The target was a DUF695 domain-containing protein from Pseudomonadota.

Target sequence: MEREILTYPISTEQMNDELSFMVEYFLNKGIEKCSLLFGFAWGNDYYPGNEWFDEEIELKKLVQKVRDVEASGTGALGRDDLFIKIAGLEFRFCNDSDMHIYFSKHNKDIEFFYSRWKQQGYQPAEWLKNQEKGPGERVGNPPEK

Starting minibinder: MAELYALVEEMRVLAQAGRYRALSAVADRFERVLNEAAARGEGSERQIALFYHQLHKNRVKIRIYGPNDQ

This is the structural model for those sequences.
């Protein structure tokens, strides 16, 4: 996936809200499963023997799975990376409290999440590879189609 | 492994330049993970990919939003 949108850092409460929202959004579209990876650093404690693997999980169980892993003390959303592959996209809820979505082609899901992030005040932007002009000038501009 | 330790130092430089204190702590933790893997003769493509993801997102965040003053 060669394209990417991201946010300015958000609060832990906001990141938890965004995880729940993503789950409901795709459930309403009839998506039933996603791929989960606990990234750095909680994956170091979560995966035995440092043998990291992607887990396929029922989307409706994702939020509770994250809560259960947090309760075990290995990490926390907003402090440690959580990677979700779903519907041809990858959501990354990052350890320094920003979010990213990776995608290949512009689509209505990207339009929707970008617009939501803008409405929520997350100052979204698209990363444009090899931009020599001030990339900060693109904050709030919708992703190119 | 020596190349990966150089990348840890690059991450520390980026964390200092961007004033993201949490990123310095992340670099320290990556170094500990690398030390443990080297001691066991282990290393995984997944750990390397996670490291490069950390570098990428830090560079992007600093270039788009500038240094974090909080």
């Amino acid at each position: 996936m060669e394209r990417e949108i991201l946010t300015y850092p958000i609060s832990t409460e906001q990141m938890n809200d965004e995880l729940s929202f993503m789950v409901e959004y795709f459930l309403n579209k009839g998506i039933e499963k996603c791929s989960l990876l606990f990234g750095f650093a909680w994956g170091n404690d979560y995966y035995p023997g440092n043998e990291w693997f992607d887990e396929e999980i029922e989307l409706k169980k994702l939020v509770q799975k994250v809560r259960d892993v947090e309760a075990s003390g290995t990490g926390a959303l907003g402090r440690d990376d959580l990677f979700i592959k779903i519907a041809g996209l990858e959501f990354r809820f990052c350890n320094d409290s920003d979010m990213h979505i990776y995608f290949s082609k512009h689509n209505k899901d990207i339009e929707f999440f970008y617009s939501r992030w803008k409405q929520q005040g997350y100052q979204p932007a698209e990363w444009l590879k090899n931009q020599e002009k001030g990339p900060g000038e693109r904050v709030g501009n919708p992703p190119e189609k | 492994m020596a190349e990966l330790y150089a990348l840890v130092e690059e991450m520390r430089v980026l964390a200092q330049a961007g004033r993201y204190r949490a990123l310095s702590a992340v670099a320290d933790r990556f170094e500990r993970v690398l030390n443990e893997a080297a001691a066991r003769g282990e290393g995984s493509e997944r750990q390397i990919a996670l490291f490069y993801h950390q570098l990428h997102k830090n560079r992007v965040k600093i270039r788009i939003y500038g240094p974090n003053d909080q």

Every structure and effect on binding described here was computed, not measured in an experiment.

The first trial, R29S/I64M, was predicted to be very harmful. In the starting binder, R29 on helix 2 lay against the target's F40 and A41, while I64 on helix 3 nestled among its L6, A125, W127 and P135. The variant could not be placed reliably on the target, leaving the cause unclear, and the starting design remained the baseline.

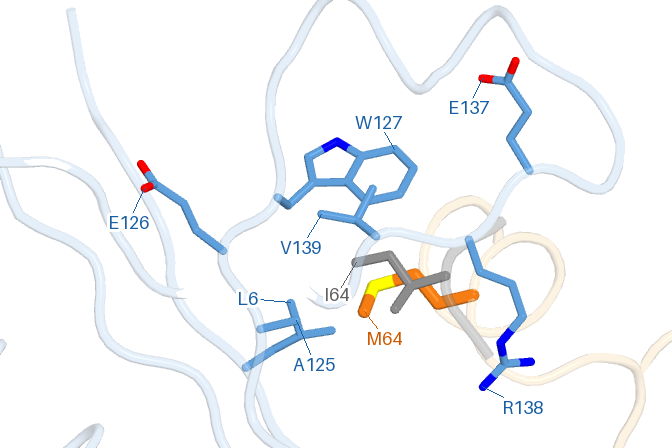
I64M near the target's L6, A125 and W127, with the old side chain in gray, the new one in orange and target residues in blue. These views use one predicted model apiece and draw its polar contacts as dashes; only those that persist from model to model count as bonds in the text.

R29Q alone was expected to leave affinity about the same. Glutamine gave up arginine's packing and only grazed the target's A41 and N44, suggesting that this helix 2 contact contributed little. The mutation was not kept.

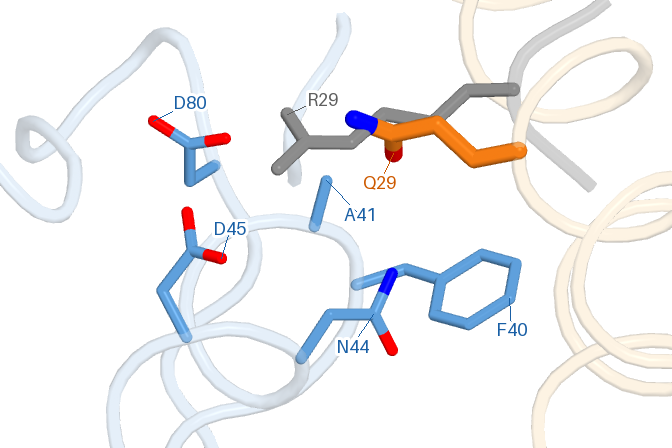
R29Q beside the target's F40, A41 and N44.

V60E/K61L/Y65F made the design less likely to bind, by the model. On helix 3, V60 had touched the target's L6 and W127, K61 had formed salt bridges with its D96 and D98, and Y65 had hydrogen-bonded to its backbone. No dependable pose emerged, but putting a charge on a greasy patch or removing one from an acidic patch could each have been costly. The baseline stood.

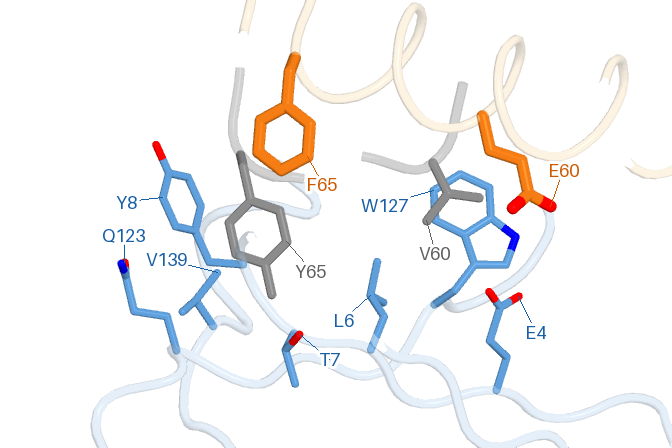
Y65F and V60E, overlaid on the earlier design's pose, near the target's L6, Y8, Q123 and W127.

Q47W, on helix 3, was expected to enhance affinity. Glutamine had merely brushed the target's N44, N50 and W52, whereas tryptophan packed against W52, probably burying more of that aromatic surface. The interface also shifted from helix 2 to helix 1: the binder's V26 and R29 left the target's F40, its Y5 arrived there, and its R12 met the target's N95 and D96. This became the baseline.

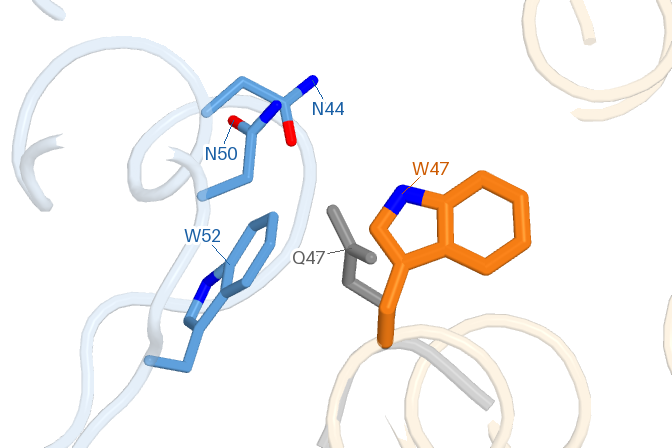
Q47W with the target's N44, N50 and W52.

On helix 1, A15S was predicted to be harmless but no help. Serine preserved alanine's contact with the target's D96 and added a hydrogen bond to it. Meanwhile the binder's K57 lost its salt bridge to the target's D81, perhaps offsetting the gain. Alanine stayed.

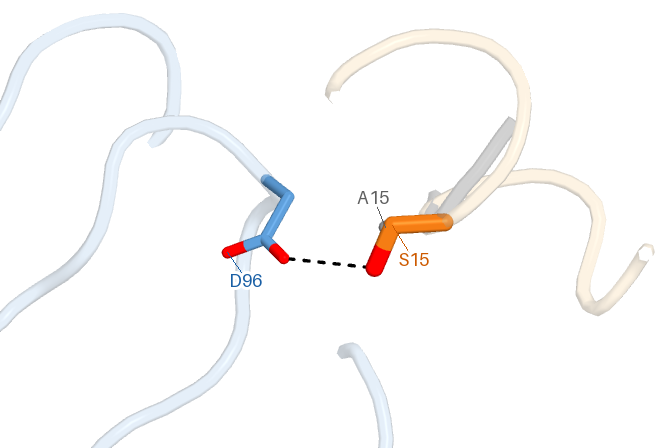
A15S next to the target's D96.

With K57Q/V60Y, predicted affinity fell sharply, and both mutations were dropped. The binder's K57 had formed salt bridges with the target's D81 and D96, hydrogen-bonded to N95 and leaned on C94, while the binder's V60 had fitted against the target's E4, L6 and W127. The variant's placement was uncertain. Neutral glutamine cannot replace lysine's charge, and tyrosine may have been too large for valine's spot, but the trial did not separate these effects.

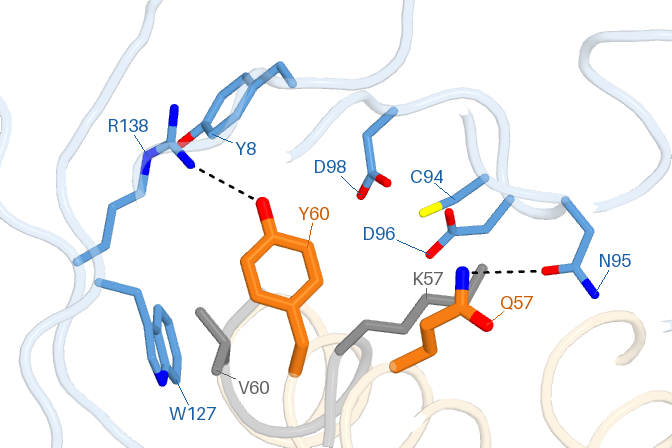
K57Q and V60Y among the target's C94, N95, D96 and W127.

Y65K was expected to reduce affinity. The binder's tyrosine had rested on the target's L6, T7, Y8 and A125 and hydrogen-bonded to the backbone of L6, Y8 and Q123. Lysine retained the packing against Y8 and found a salt bridge with the target's D98, which apparently did not make up for a well-seated ring. The baseline kept its tyrosine.

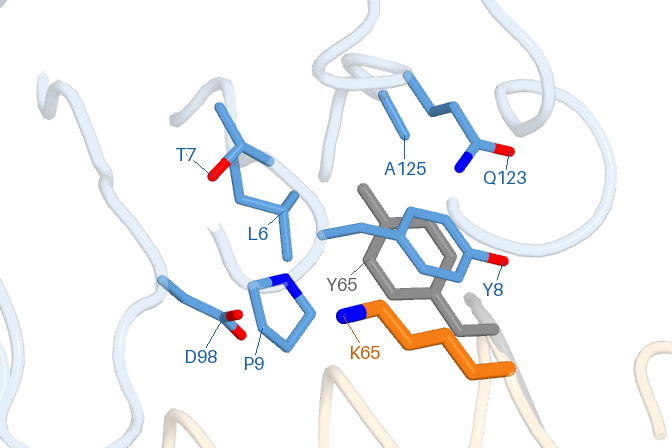
Y65K with the target's L6, T7, Y8 and D98.

Next came Q16I/R21K/R63E, which was predicted to be helpful. On helix 1, isoleucine stayed against the target's D96 but gave up glutamine's hydrogen bond to S97. Position 21 on helix 2 had no lasting contact either way. On helix 3, glutamate hydrogen-bonded to the target's W127, where arginine had simply packed, and the binder's H56 gained contact with that same ring. The binder's Y5 also picked up a hydrogen bond to the target's N44. A better fit around W127 is plausible, though no single mutation could be credited. All three were carried forward.

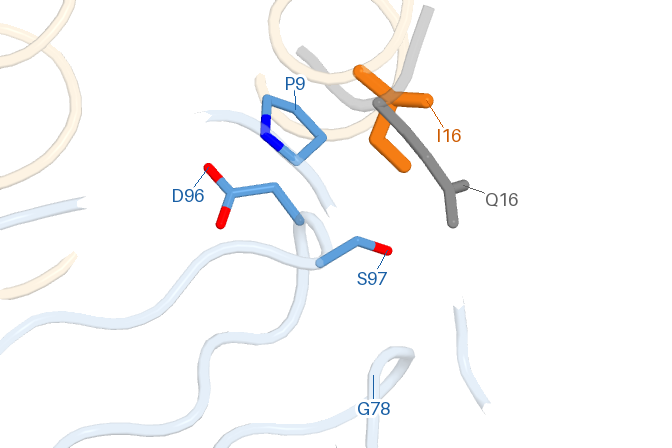
Q16I beside the target's D96 and S97.

By the model, K21Y/H56Y/K57I was far less likely to bind. Binder position 21 still made no steady contact. Tyrosine at 56 kept histidine's hydrogen bond to the target's E4, but moved off Y102 and W127 onto E4, K129 and V139. Isoleucine at 57 touched the target's C94 and H100, with none of lysine's links to D81, N95 and D96. As in the K57Q variant, lost charge was a likely culprit, although other mutations again came with it. The baseline was unchanged.

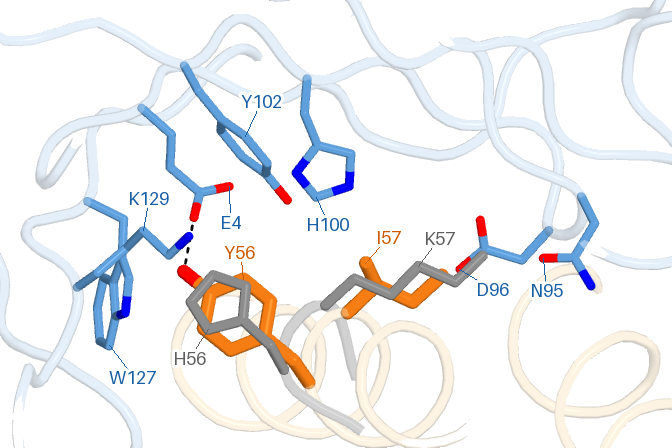
H56Y and K57I near the target's E4, D96, H100 and W127.

Trimming a helix 3 side chain with I64V was expected to enhance affinity. In the baseline, isoleucine packed only against the target's W127, while valine reached L6 and A125 as well. The smaller branched residue may have let the helix end settle more snugly. Valine was adopted, even though the binder's W47 slipped off the target's W52.

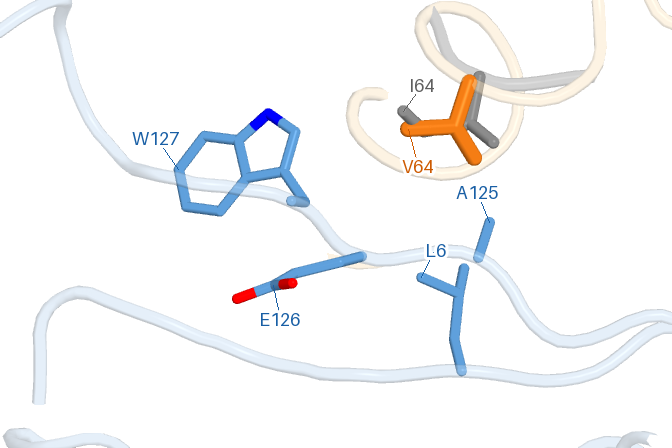
I64V with the target's L6, A125 and W127.

F51N/H53A, in the middle of helix 3, made binding more likely in the model. Phenylalanine had pressed on the target's F40, and histidine had packed against its F83 and R92, hydrogen-bonding to the latter. Their replacements only skimmed F40 and R92, respectively. However, the binder's W47 regained the target's W52, and its Q54 now lay against F40. Removing bulk may have helped these neighbours seat themselves, and the pair entered the baseline together.

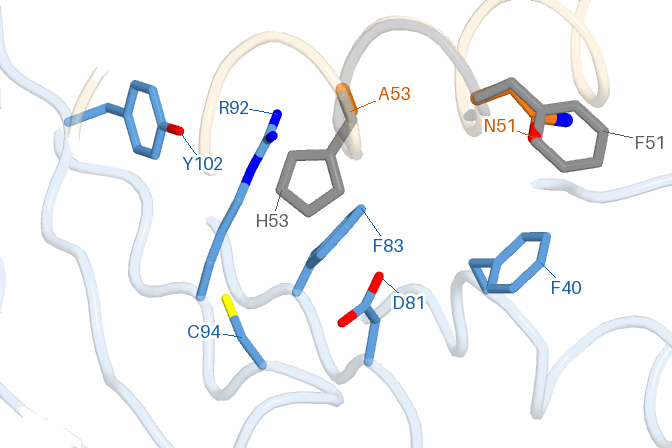
H53A and F51N facing the target's F40, F83 and R92.

G18L/N51F was predicted to do great harm and was discarded. The binder's G18 sat in a loop with no stable target contact, N51 hardly reached the target's F40, and the variant had no trustworthy pose. Since earlier baselines had tolerated F51, suspicion fell on losing glycine, which allows turns that other residues resist. Phenylalanine might also have fitted differently alongside the binder's A53.

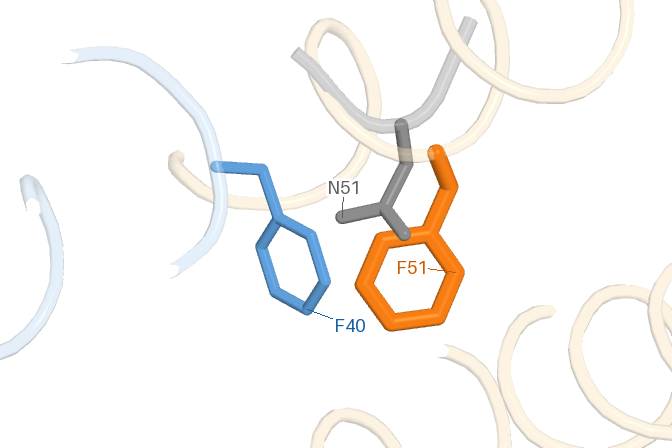
N51F next to the target's F40.

For E9V/R12V/L50N, the expectation was a large drop in affinity. On helix 1, position 9 lost a faint contact with the target's R79. Valine at 12 removed a positive charge near R79, but also lost arginine's packing against R79 and N95, keeping just D96. On helix 3, leucine had spanned the target's W52 and F83, whereas asparagine reached only W52. A polar amide probably suited that aromatic patch poorly, though the helix 1 mutations may have shared the blame. None was retained.

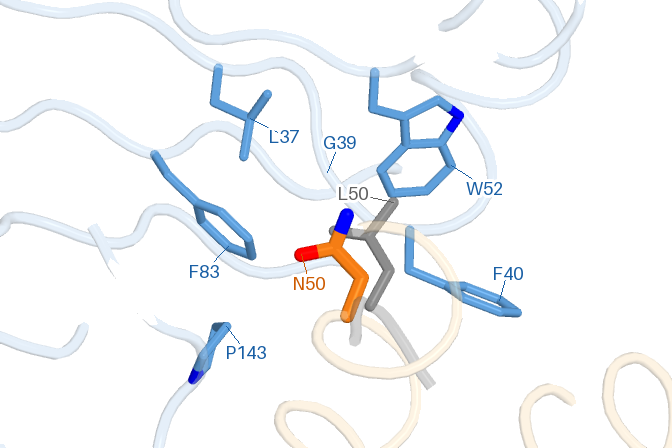
L50N among the target's L37, W52 and F83.

Y5Q/Q54M/Y65F was predicted to be roughly neutral. Glutamine at binder position 5 largely let go of the target's F40. Methionine at 54 lay against the target's F40 and N95 without glutamine's hydrogen bonds to D81 and N95, and phenylalanine at 65 preserved the ring's packing without its bonds to the target backbone. Either these lost interactions mattered little or the mutations offset one another. The baseline stayed as it was.

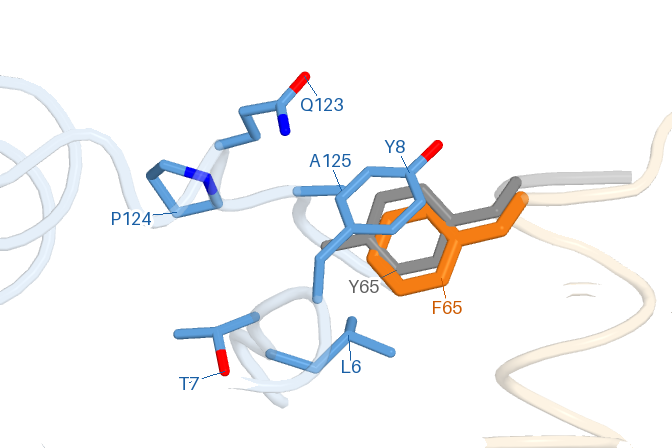
Y65F, in the triple variant, beside the target's L6, T7, Y8 and A125.

On its own, Y65F was about as likely to bind as the baseline, by the model, and was not adopted. The hydrogen bonds to the target backbone disappeared, but the ring still rested on the target's L6, T7, Y8 and A125. Set beside Y65K, this suggested that the ring mattered more than the hydroxyl. It also pointed to V60E or K61L as the trouble in V60E/K61L/Y65F, although that trial used an earlier baseline.

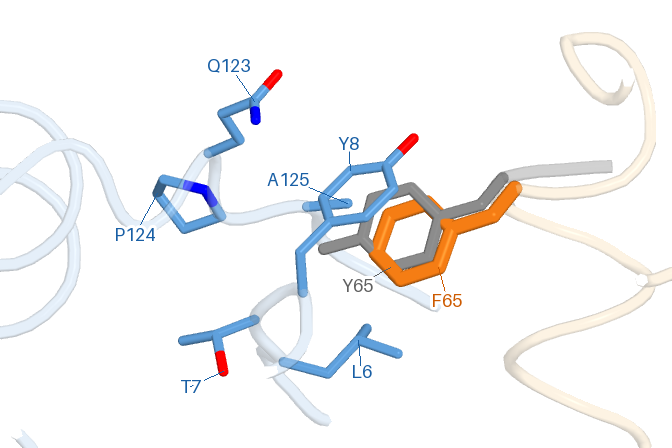
Y65F alone with the target's L6, Y8, Q123 and A125.

N51Y/H56Y/E63M was predicted to be harmful. Tyrosine at binder position 51 gained packing against the target's F40. Tyrosine at 56 abandoned the target's E4 and Y102, instead hydrogen-bonding to W127 and touching N141. Methionine at 63 stayed against W127 but lost glutamate's hydrogen bond to it and its salt bridge with the target's K133. The binder's L50 also came off the target's F83, so added bulk may have displaced helix 3. These mutations were set aside.

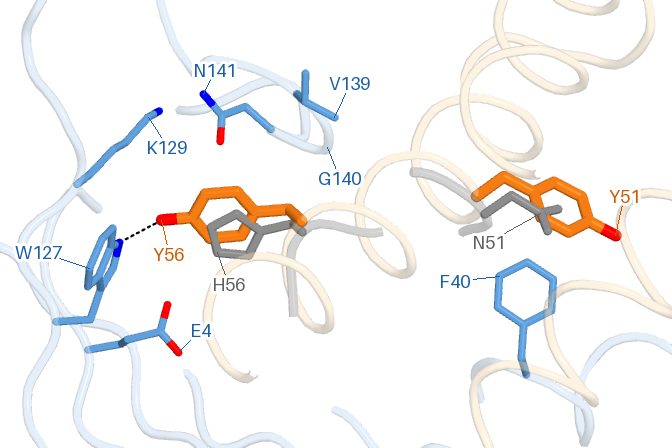
H56Y and N51Y near the target's E4, F40, W127 and N141.

The best design overall carried Q16I/R21K/Q47W/F51N/H53A/R63E/I64V. It had a confidently modelled interface and was predicted to be far more likely to bind than the starting design.

Final sequence: MAELYALVEEMRVLAIAGRYKALSAVADRFERVLNEAAARGEGSERWIALNYAQLHKNRVKIEVYGPNDQ

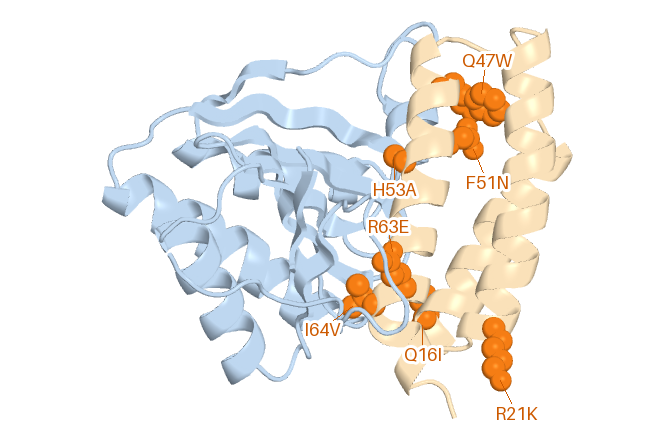
The whole final complex, with the target in pale blue, the binder in pale orange and side chains that differ from the start as orange spheres.

For this target, the predictions favored an interface carried by helix 3, supported on helix 1 by Y5 and V8 against the target's F40 and by R12, A15 and I16 against its D96. One end of helix 3 suited hydrophobic side chains, with W47 and L50 covering the target's W52 and F83 patch. The middle appeared to need positive charge, with K57 and K61 facing the target's D81, D96 and D98, though neither lysine was mutated alone. Around the target's L6 and W127, the model favored compact valines at binder positions 60 and 64, polar partners in H56 and E63, and an aromatic ring at 65, with or without a hydroxyl.

The predictions also preferred the small pair N51 and A53 to the original rings, a reminder that more contact at one position need not improve the whole fit. They argued directly against lysine at binder position 65. Less certainly, because these mutations came in groups, they argued against removing the central lysines, making position 50 polar, placing tyrosine at 56, adding bulk or charge at 60, and replacing the loop glycine at 18.